How does an antibody grip a helical surface where leucines, valines and alanines lie beside charged side chains? Covering nonpolar groups releases water, but covering a charge without giving it a partner is costly. That is the problem posed by our target, a tetracyclin repressor-like C-terminal domain-containing protein from Halopseudomonas pachastrellae. Every structure and change in binding here is computed, not measured.

The target: MHVVSPSLVSPEQRFAAALKQAQAAGEIRPEVDCDRLARLLQAQVIGLRCFTERATDAAHFVELAEDMGALLATYLTP

The starting antibody Fv: VH: EVQLQESGAELMKPGASVKISCKATGYTFFMAIIEWIKQRPGHSLEWIGEIITMVDFTYYNEKVKGKVTFTADASSNTAYMQLSSLTSEDSAVYYCARSWKGDSYWGQGTTLTVSS VL: DIELTQSPATLSVTPGDSVSLSCRASQSVSNKLHWYQQKSHESPRLLIKYASTLMSGIPSRFSGSGSGTDFTLSINSVETEDFGVYFCQQRRSFPATFGGGTKLDIK

In silico complex, binder last:
Amino acid sequence: MHVVSPSLVSPEQRFAAALKQAQAAGEIRPEVDCDRLARLLQAQVIGLRCFTERATDAAHFVELAEDMGALLATYLTP
Amino acid sequence: EVQLQESGAELMKPGASVKISCKATGYTFFMAIIEWIKQRPGHSLEWIGEIITMVDFTYYNEKVKGKVTFTADASSNTAYMQLSSLTSEDSAVYYCARSWKGDSYWGQGTTLTVSS
Amino acid sequence: DIELTQSPATLSVTPGDSVSLSCRASQSVSNKLHWYQQKSHESPRLLIKYASTLMSGIPSRFSGSGSGTDFTLSINSVETEDFGVYFCQQRRSFPATFGGGTKLDIK
């Protein structure tokens, strides 16, 4: 028996699974590469965390998260 | 359109804990920002804090430190606020609100009454 | 914390009057100031975001102005459905504080 630890599943893999599920449900356009989008999303989350460490006010983190959401919205089915 | 449905009114005794839910429907955005706001009768609005769901980020007003815990279930688009060690000062209407690019969508409010 | 001071606390007017409600911040919030209306037994409703951007579905008699520390909500020709409490909120710094509110009452 071979067991792969859940701790080996990266945040990118979790994002990709969620995006593929949304795509199968018709919320994301079928031509979108969900693995590529998951990598972009993970890069943005890493950037948000780095920015939060430099910011004196967490409200800027919230604004950046809203901007990330707006970018992701360009991938949604109209 | 975004709609937020909160759980029903609660009547609680001092010292208990309660969990208020806020279910969002009508949106396809995976990174939801949910604010929680308290309003005591005859008082202004008090910002409690917020959670960003997919990344599990939380921020609490220092005035509620140790009183409040936010959680969320992204698969059901539901956010939760748990209030512990209830006192009469916790009696209020509690709102959840979703923030999006300065827009704000509010739940109907959950009335919490704490009495002996 | 950034304090928001709203004035007046209560404003009694007759329908058709024009009014201005003030919100003053204890330090600059740039344009991160939002206005809400709350009618009796209802949730707050966002009227104006980012100091001056009127929300879709809000009557054009509402307008907002200001930046930094001094902000104004104006209502030209108040209608009976406008009575209620008006709050400002800043989201420049956490905690994202609200003002104490201005109650707009019928005279």

H: and L: mark the heavy and light chains, each numbered sequentially, and target residues carry no prefix. Each variant is compared with the parent, the best design so far.

Do H:F29S, H:F30T and H:S99T sacrifice binding strength? No, predicted strength is about preserved, and the parent stays. In CDR-H1, H:F29 has no steady contact to lose, while the small threonine at H:30 gives up packing on L19. The binder shifts and H:M54 takes over L19, which may compensate.

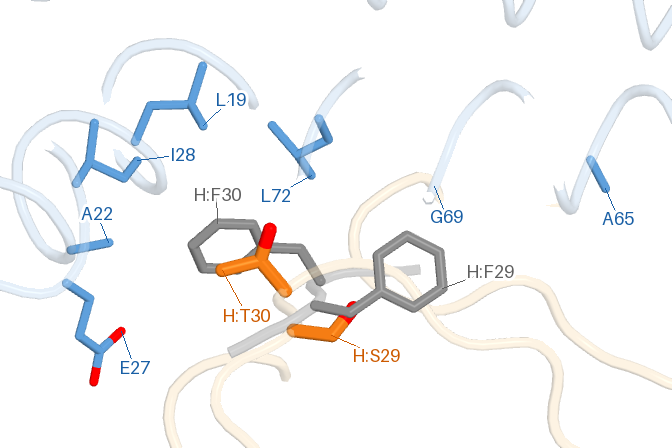
H:F30T and H:F29S near L19, A22 and L72, with old side chains gray, new ones orange and target residues blue. In every panel, a dashed line is a polar contact in that particular model; some don't hold up in repeat predictions, and the text doesn't count them.

Would the H:I52E, L:S93E variant bind weaker than the parent, or stronger? Weaker, the prediction says. H:I52 in CDR-H2 rests on F61, V62 and A65, whereas L:S93 only grazes the target. The variant has no reliable placement, but a carboxylate on that nonpolar patch is a plausible cause.

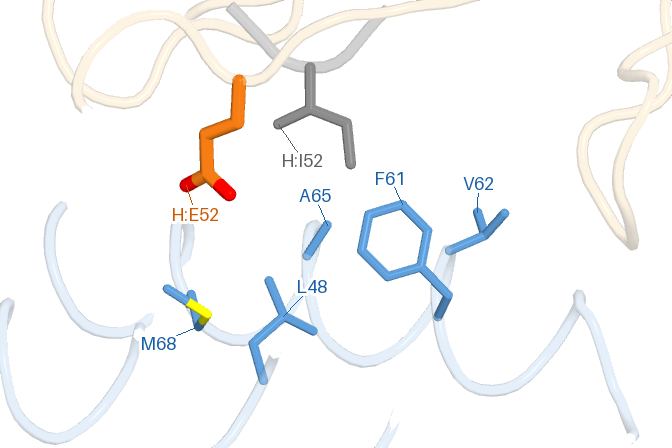
H:I52E beside F61, V62 and A65.

Is this a worse binder after H:F30Y, L:R91V and L:F94D? Yes, it is predicted to bind worse. In the parent, H:F30 meets L19, L:R91 is peripheral, and L:F94 in CDR-L3 covers A58, A59 and V62. Aspartate seems ill suited to that last job, though with no dependable model we cannot assign blame.

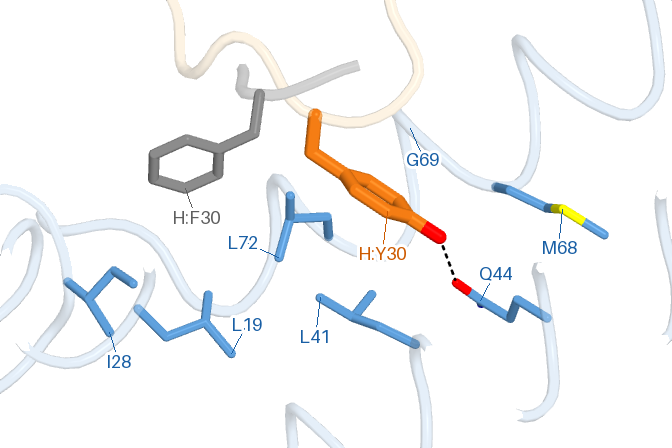
H:F30Y among L19, L41 and L72.

True or false: with H:M31I, H:S99Y and L:F94Y, the binder falls short of the parent. False; expected binding is about equal, so we keep the parent. H:I31 now packs against M68 and G69, and H:Y99 reaches V62, but L:Y94 retains only A58. Gains and losses may cancel.

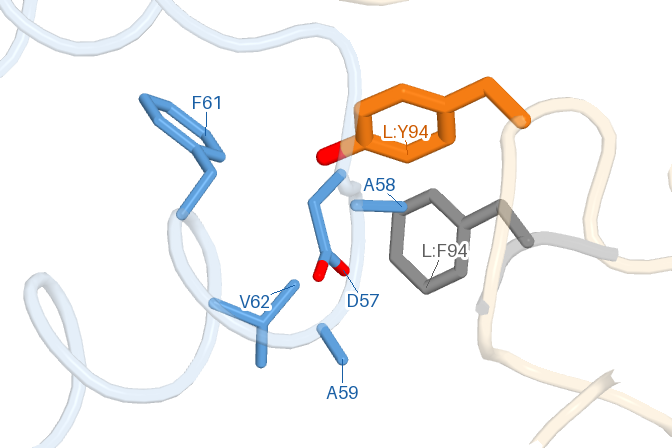
L:F94Y near A58, A59 and V62.

Do H:W100N and H:K101E cost binding strength? No, computed strength holds, without displacing the parent. CDR-H3 loses the tryptophan's packing on G69 and A70, along with the lysine's backbone hydrogen bond to E66 and salt bridge to D67. The binder resettles, bringing H:F30 to L76 and H:V55 to F15, so those CDR-H3 contacts appear replaceable.

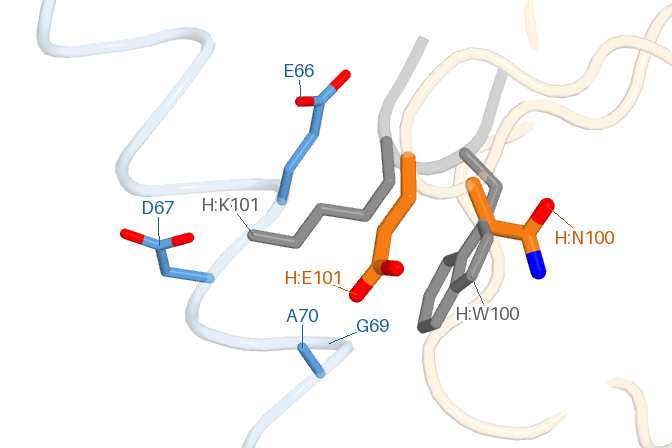
H:K101E and H:W100N near E66, D67, G69 and A70.

Would H:F29L with H:V55D bind weaker or stronger? Weaker, most likely, in the model. H:F29 makes no lasting contact, but H:V55 lies against V45 and F61, its backbone hydrogen bonded to R49. No convincing pose emerges; perhaps burying aspartate costs more than the nearby arginine can repay.

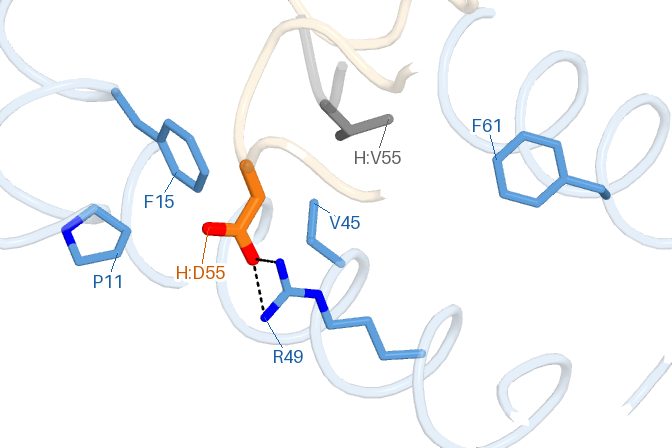
H:V55D beside V45, R49 and F61.

Is the binder worse after H:M54T and L:R92Y? No, it is predicted to bind about the same, and the parent stands. Either residue at H:54 merely brushes F15 and L41. L:Y92 gains a backbone hydrogen bond to A59, but the accompanying shift takes H:I52 off V62 and H:Y59 off A58.

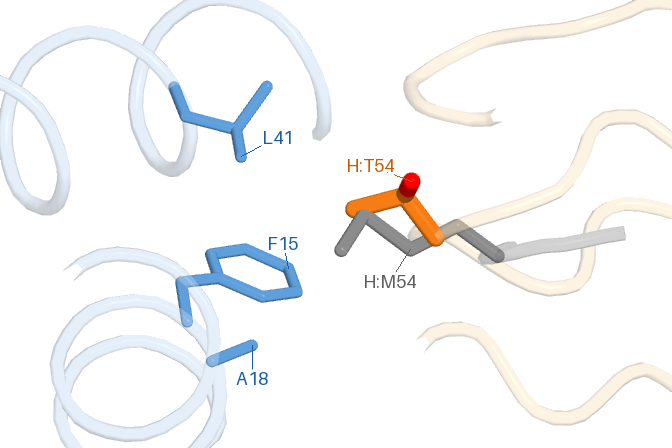
H:M54T near F15, A18 and L41.

True or false: with H:F30W and H:I52Q, the binder no longer matches the parent. True; predicted binding is far weaker, with no trustworthy pose. Tryptophan may crowd the site by L19, and glutamine brings a polar amide to F61, V62 and A65. Both polar replacements of H:I52 accompany losses, though neither comes alone.

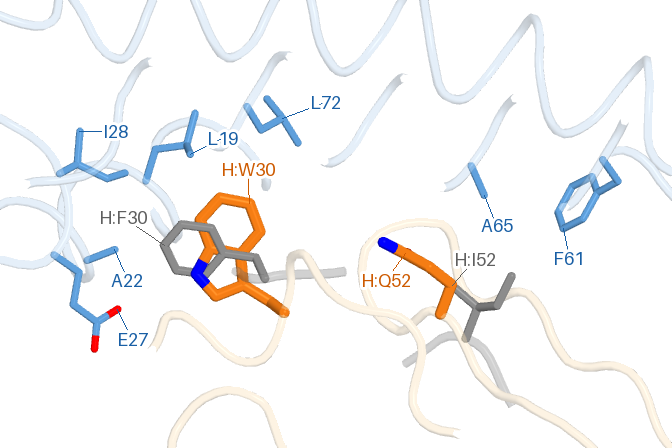
H:F30W and H:I52Q near L19, F61 and A65.

Do H:T28I and H:E50L sacrifice strength? No, predicted strength improves, and this variant becomes the parent. Isoleucine at H:28 keeps L76 and adds the target's A22 and I28. Leucine at H:50 packs on V62, which glutamate only skimmed. Both put hydrocarbon against hydrocarbon, apparently outweighing the hydrogen bond to R49 lost as the binder shifts.

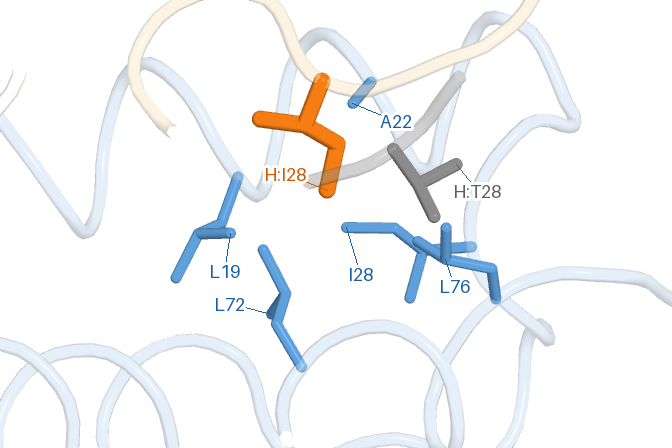
H:T28I among L19, A22, I28 and L76, with the old binder laid onto the new pose.

Would H:Y27E with H:F57L bind weaker or stronger? Weaker, by prediction. H:Y27 lightly touches the target's E27, which a glutamate might repel. At H:57, leucine trades F61 for L48. The binder also moves, pulling H:I28 off A22 and H:F30 off L41, so the damage may be spread out.

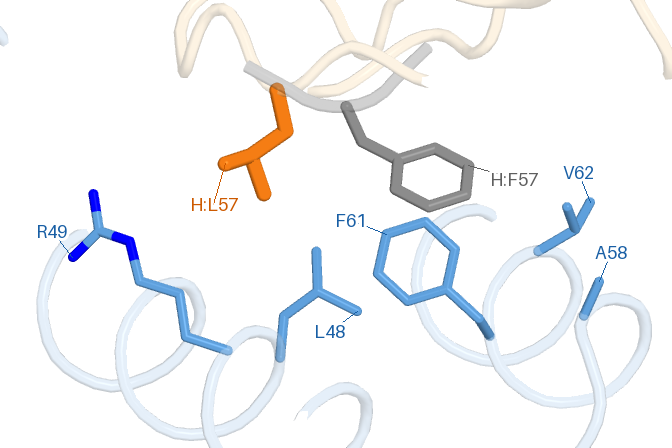
H:F57L near L48, R49 and F61.

Is it a worse binder after H:F57W and L:F94L? No, it is predicted to bind better, and we carry both forward. The broader tryptophan ring keeps F61 and extends to T52. Leucine at L:94 releases V62 but still covers A58 and A59. The added reach may help, but the pair shares the credit.

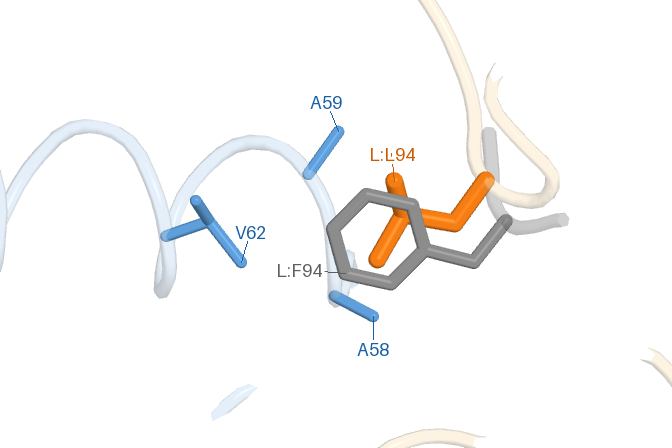
L:F94L beside A58, A59 and V62.

True or false: H:M31T and L:R91L leave the binder weaker than the parent. False; modelled binding is about level, and neither is adopted here. Threonine loosens the methionine's packing on L41 and L72, and leucine removes a salt bridge that L:R91 now makes with E66. The contacts do not explain why this costs so little.

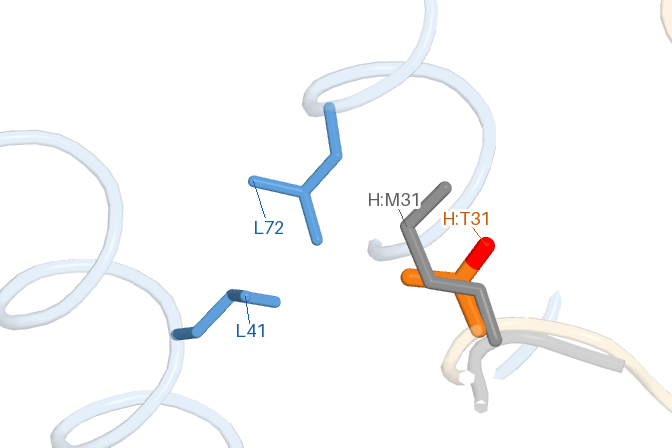
H:M31T near L41 and L72.

Do H:W57T, H:K101R and L:S93E sacrifice strength? No, expected strength is preserved, and the parent remains. Threonine keeps F61 but loses T52. Where lysine lay against A73, arginine hydrogen bonds to the T77 backbone, and H:Y59 gains F61 and V62, possibly offsetting the loss. L:E93 just grazes A59, and its tolerance here points toward H:I52E as the earlier trouble.

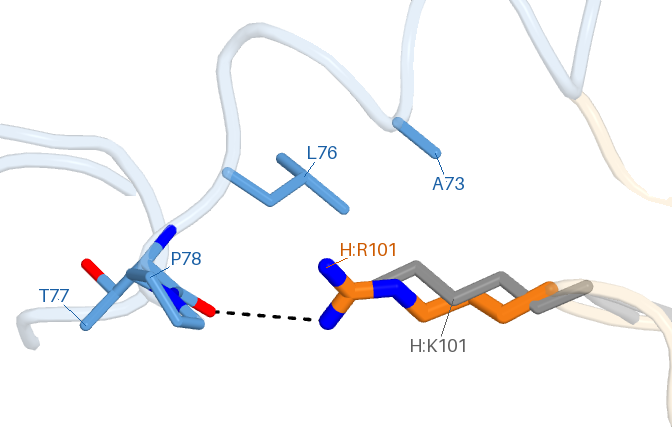
H:K101R near A73, L76, T77 and P78.

Would H:I33Y, H:Y59L and L:R92W together bind weaker or stronger? Far weaker, the model suggests. H:Y33 gains a hydrogen bond to E66 and swaps A65 for V62, while H:L59 slackens its hold on A58. The salt bridges from L:R92 to D57 and L:R91 to E66 both vanish. Other changes to those arginines are tolerated, so added bulk or lost packing may matter too.

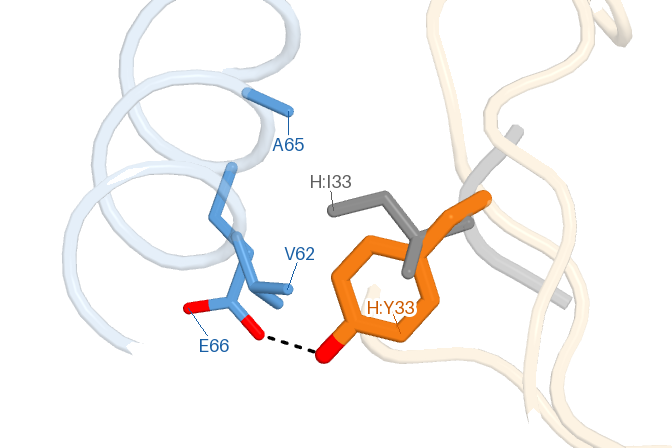
H:I33Y beside V62, A65 and E66.

Is the binder worse after H:F30G and H:L50F? Yes, it is predicted to bind much worse. Glycine abandons A18, L19 and L41, and phenylalanine at H:50 meets F61 instead of V62. The pose changes, and H:I52, H:M54 and H:V55 each lose packing. Since threonine at H:30 was tolerated earlier, the missing ring may not be the whole cause.

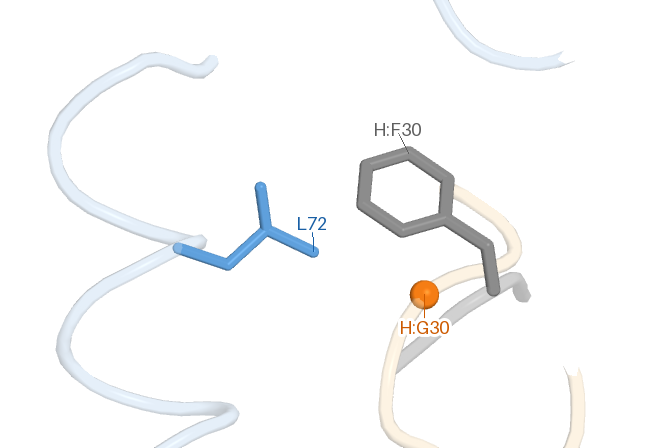
H:F30G near L72, with the old binder laid onto the new pose.

True or false: with H:W100F, H:K101R and L:R91L, the binder no longer binds as well. False; predicted binding improves, giving a new parent. H:F100 lets go of A73 but keeps L76. H:R101 leaves A73 to pack on P78 and hydrogen bond to the L76 and T77 backbone, while L:L91 surrenders the E66 salt bridge. The last two substitutions each appeared in neutral variants, so perhaps the smaller ring helps arginine settle against the target's tail.

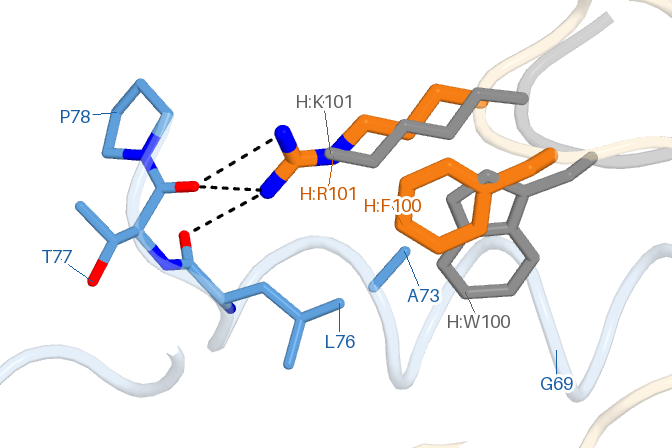
H:K101R and H:W100F near A73, L76, T77 and P78.

Do H:G26T and L:R92P sacrifice strength? Yes, predicted strength falls. H:26 hardly meets E27 either way. Proline packs on A59, V62 and E63, where arginine only brushed A59, yet H:L50 loses V62, H:W57 loses T52 and H:Y59 loses A58. A stiffer CDR-L3 may gain its contacts at the heavy chain's expense.

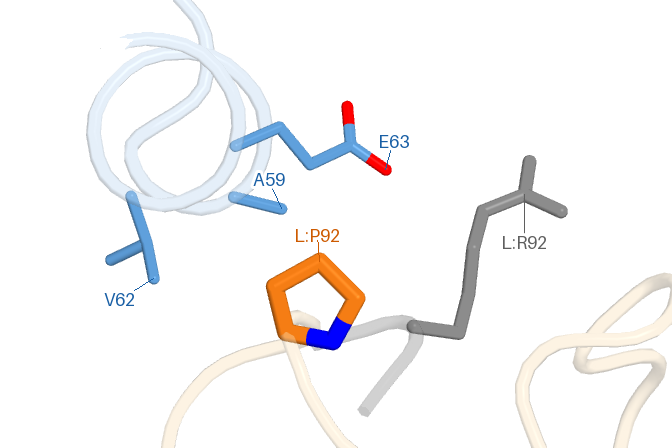
L:R92P beside A59, V62 and E63, with the old binder laid onto the new pose.

The best design therefore carries H:T28I, H:E50L, H:F57W, H:W100F, H:K101R, L:R91L and L:F94L. It is predicted to bind far better than the start, with moderate confidence in its modelled interface.

Its sequence: VH: EVQLQESGAELMKPGASVKISCKATGYIFFMAIIEWIKQRPGHSLEWIGLIITMVDWTYYNEKVKGKVTFTADASSNTAYMQLSSLTSEDSAVYYCARSFRGDSYWGQGTTLTVSS VL: DIELTQSPATLSVTPGDSVSLSCRASQSVSNKLHWYQQKSHESPRLLIKYASTLMSGIPSRFSGSGSGTDFTLSINSVETEDFGVYFCQQLRSLPATFGGGTKLDIK

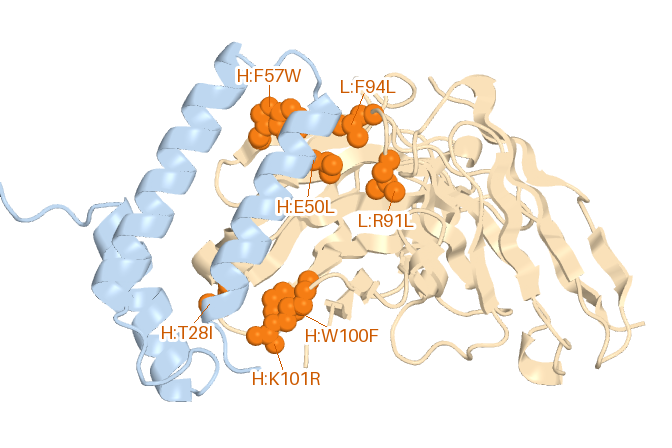
The final complex, with the target pale blue, the binder pale orange and side chains that differ from the start as orange spheres.

So what does this target want? The predictions favor broad nonpolar cover, mostly from the heavy chain. In CDR-H2, that means aliphatic side chains at H:50, H:52 and H:55, spanning V62, A65, F61, V45 and L48, with tryptophan at H:57 reaching T52, though threonine is tolerated there. In CDR-H1, it means tyrosine at H:27 by A22 and E27, isoleucine at H:28 on L76, and phenylalanine at H:30 on F15, L19 and L41.

Around this core, they favor leucine at L:94 over A58 and A59, and phenylalanine at H:100 paired with arginine at H:101, whose guanidinium suits the backbone carbonyls of the target's tail. L:K32 keeps its salt bridge to E63, but several other salt bridges appear dispensable.

They argue against acids at H:27, H:52, H:55 and L:94, larger side chains at H:30 and H:33, a ring at H:50 and proline at L:92. Each warning comes from substitutions made in combination, so it identifies a suspect without proving a cause.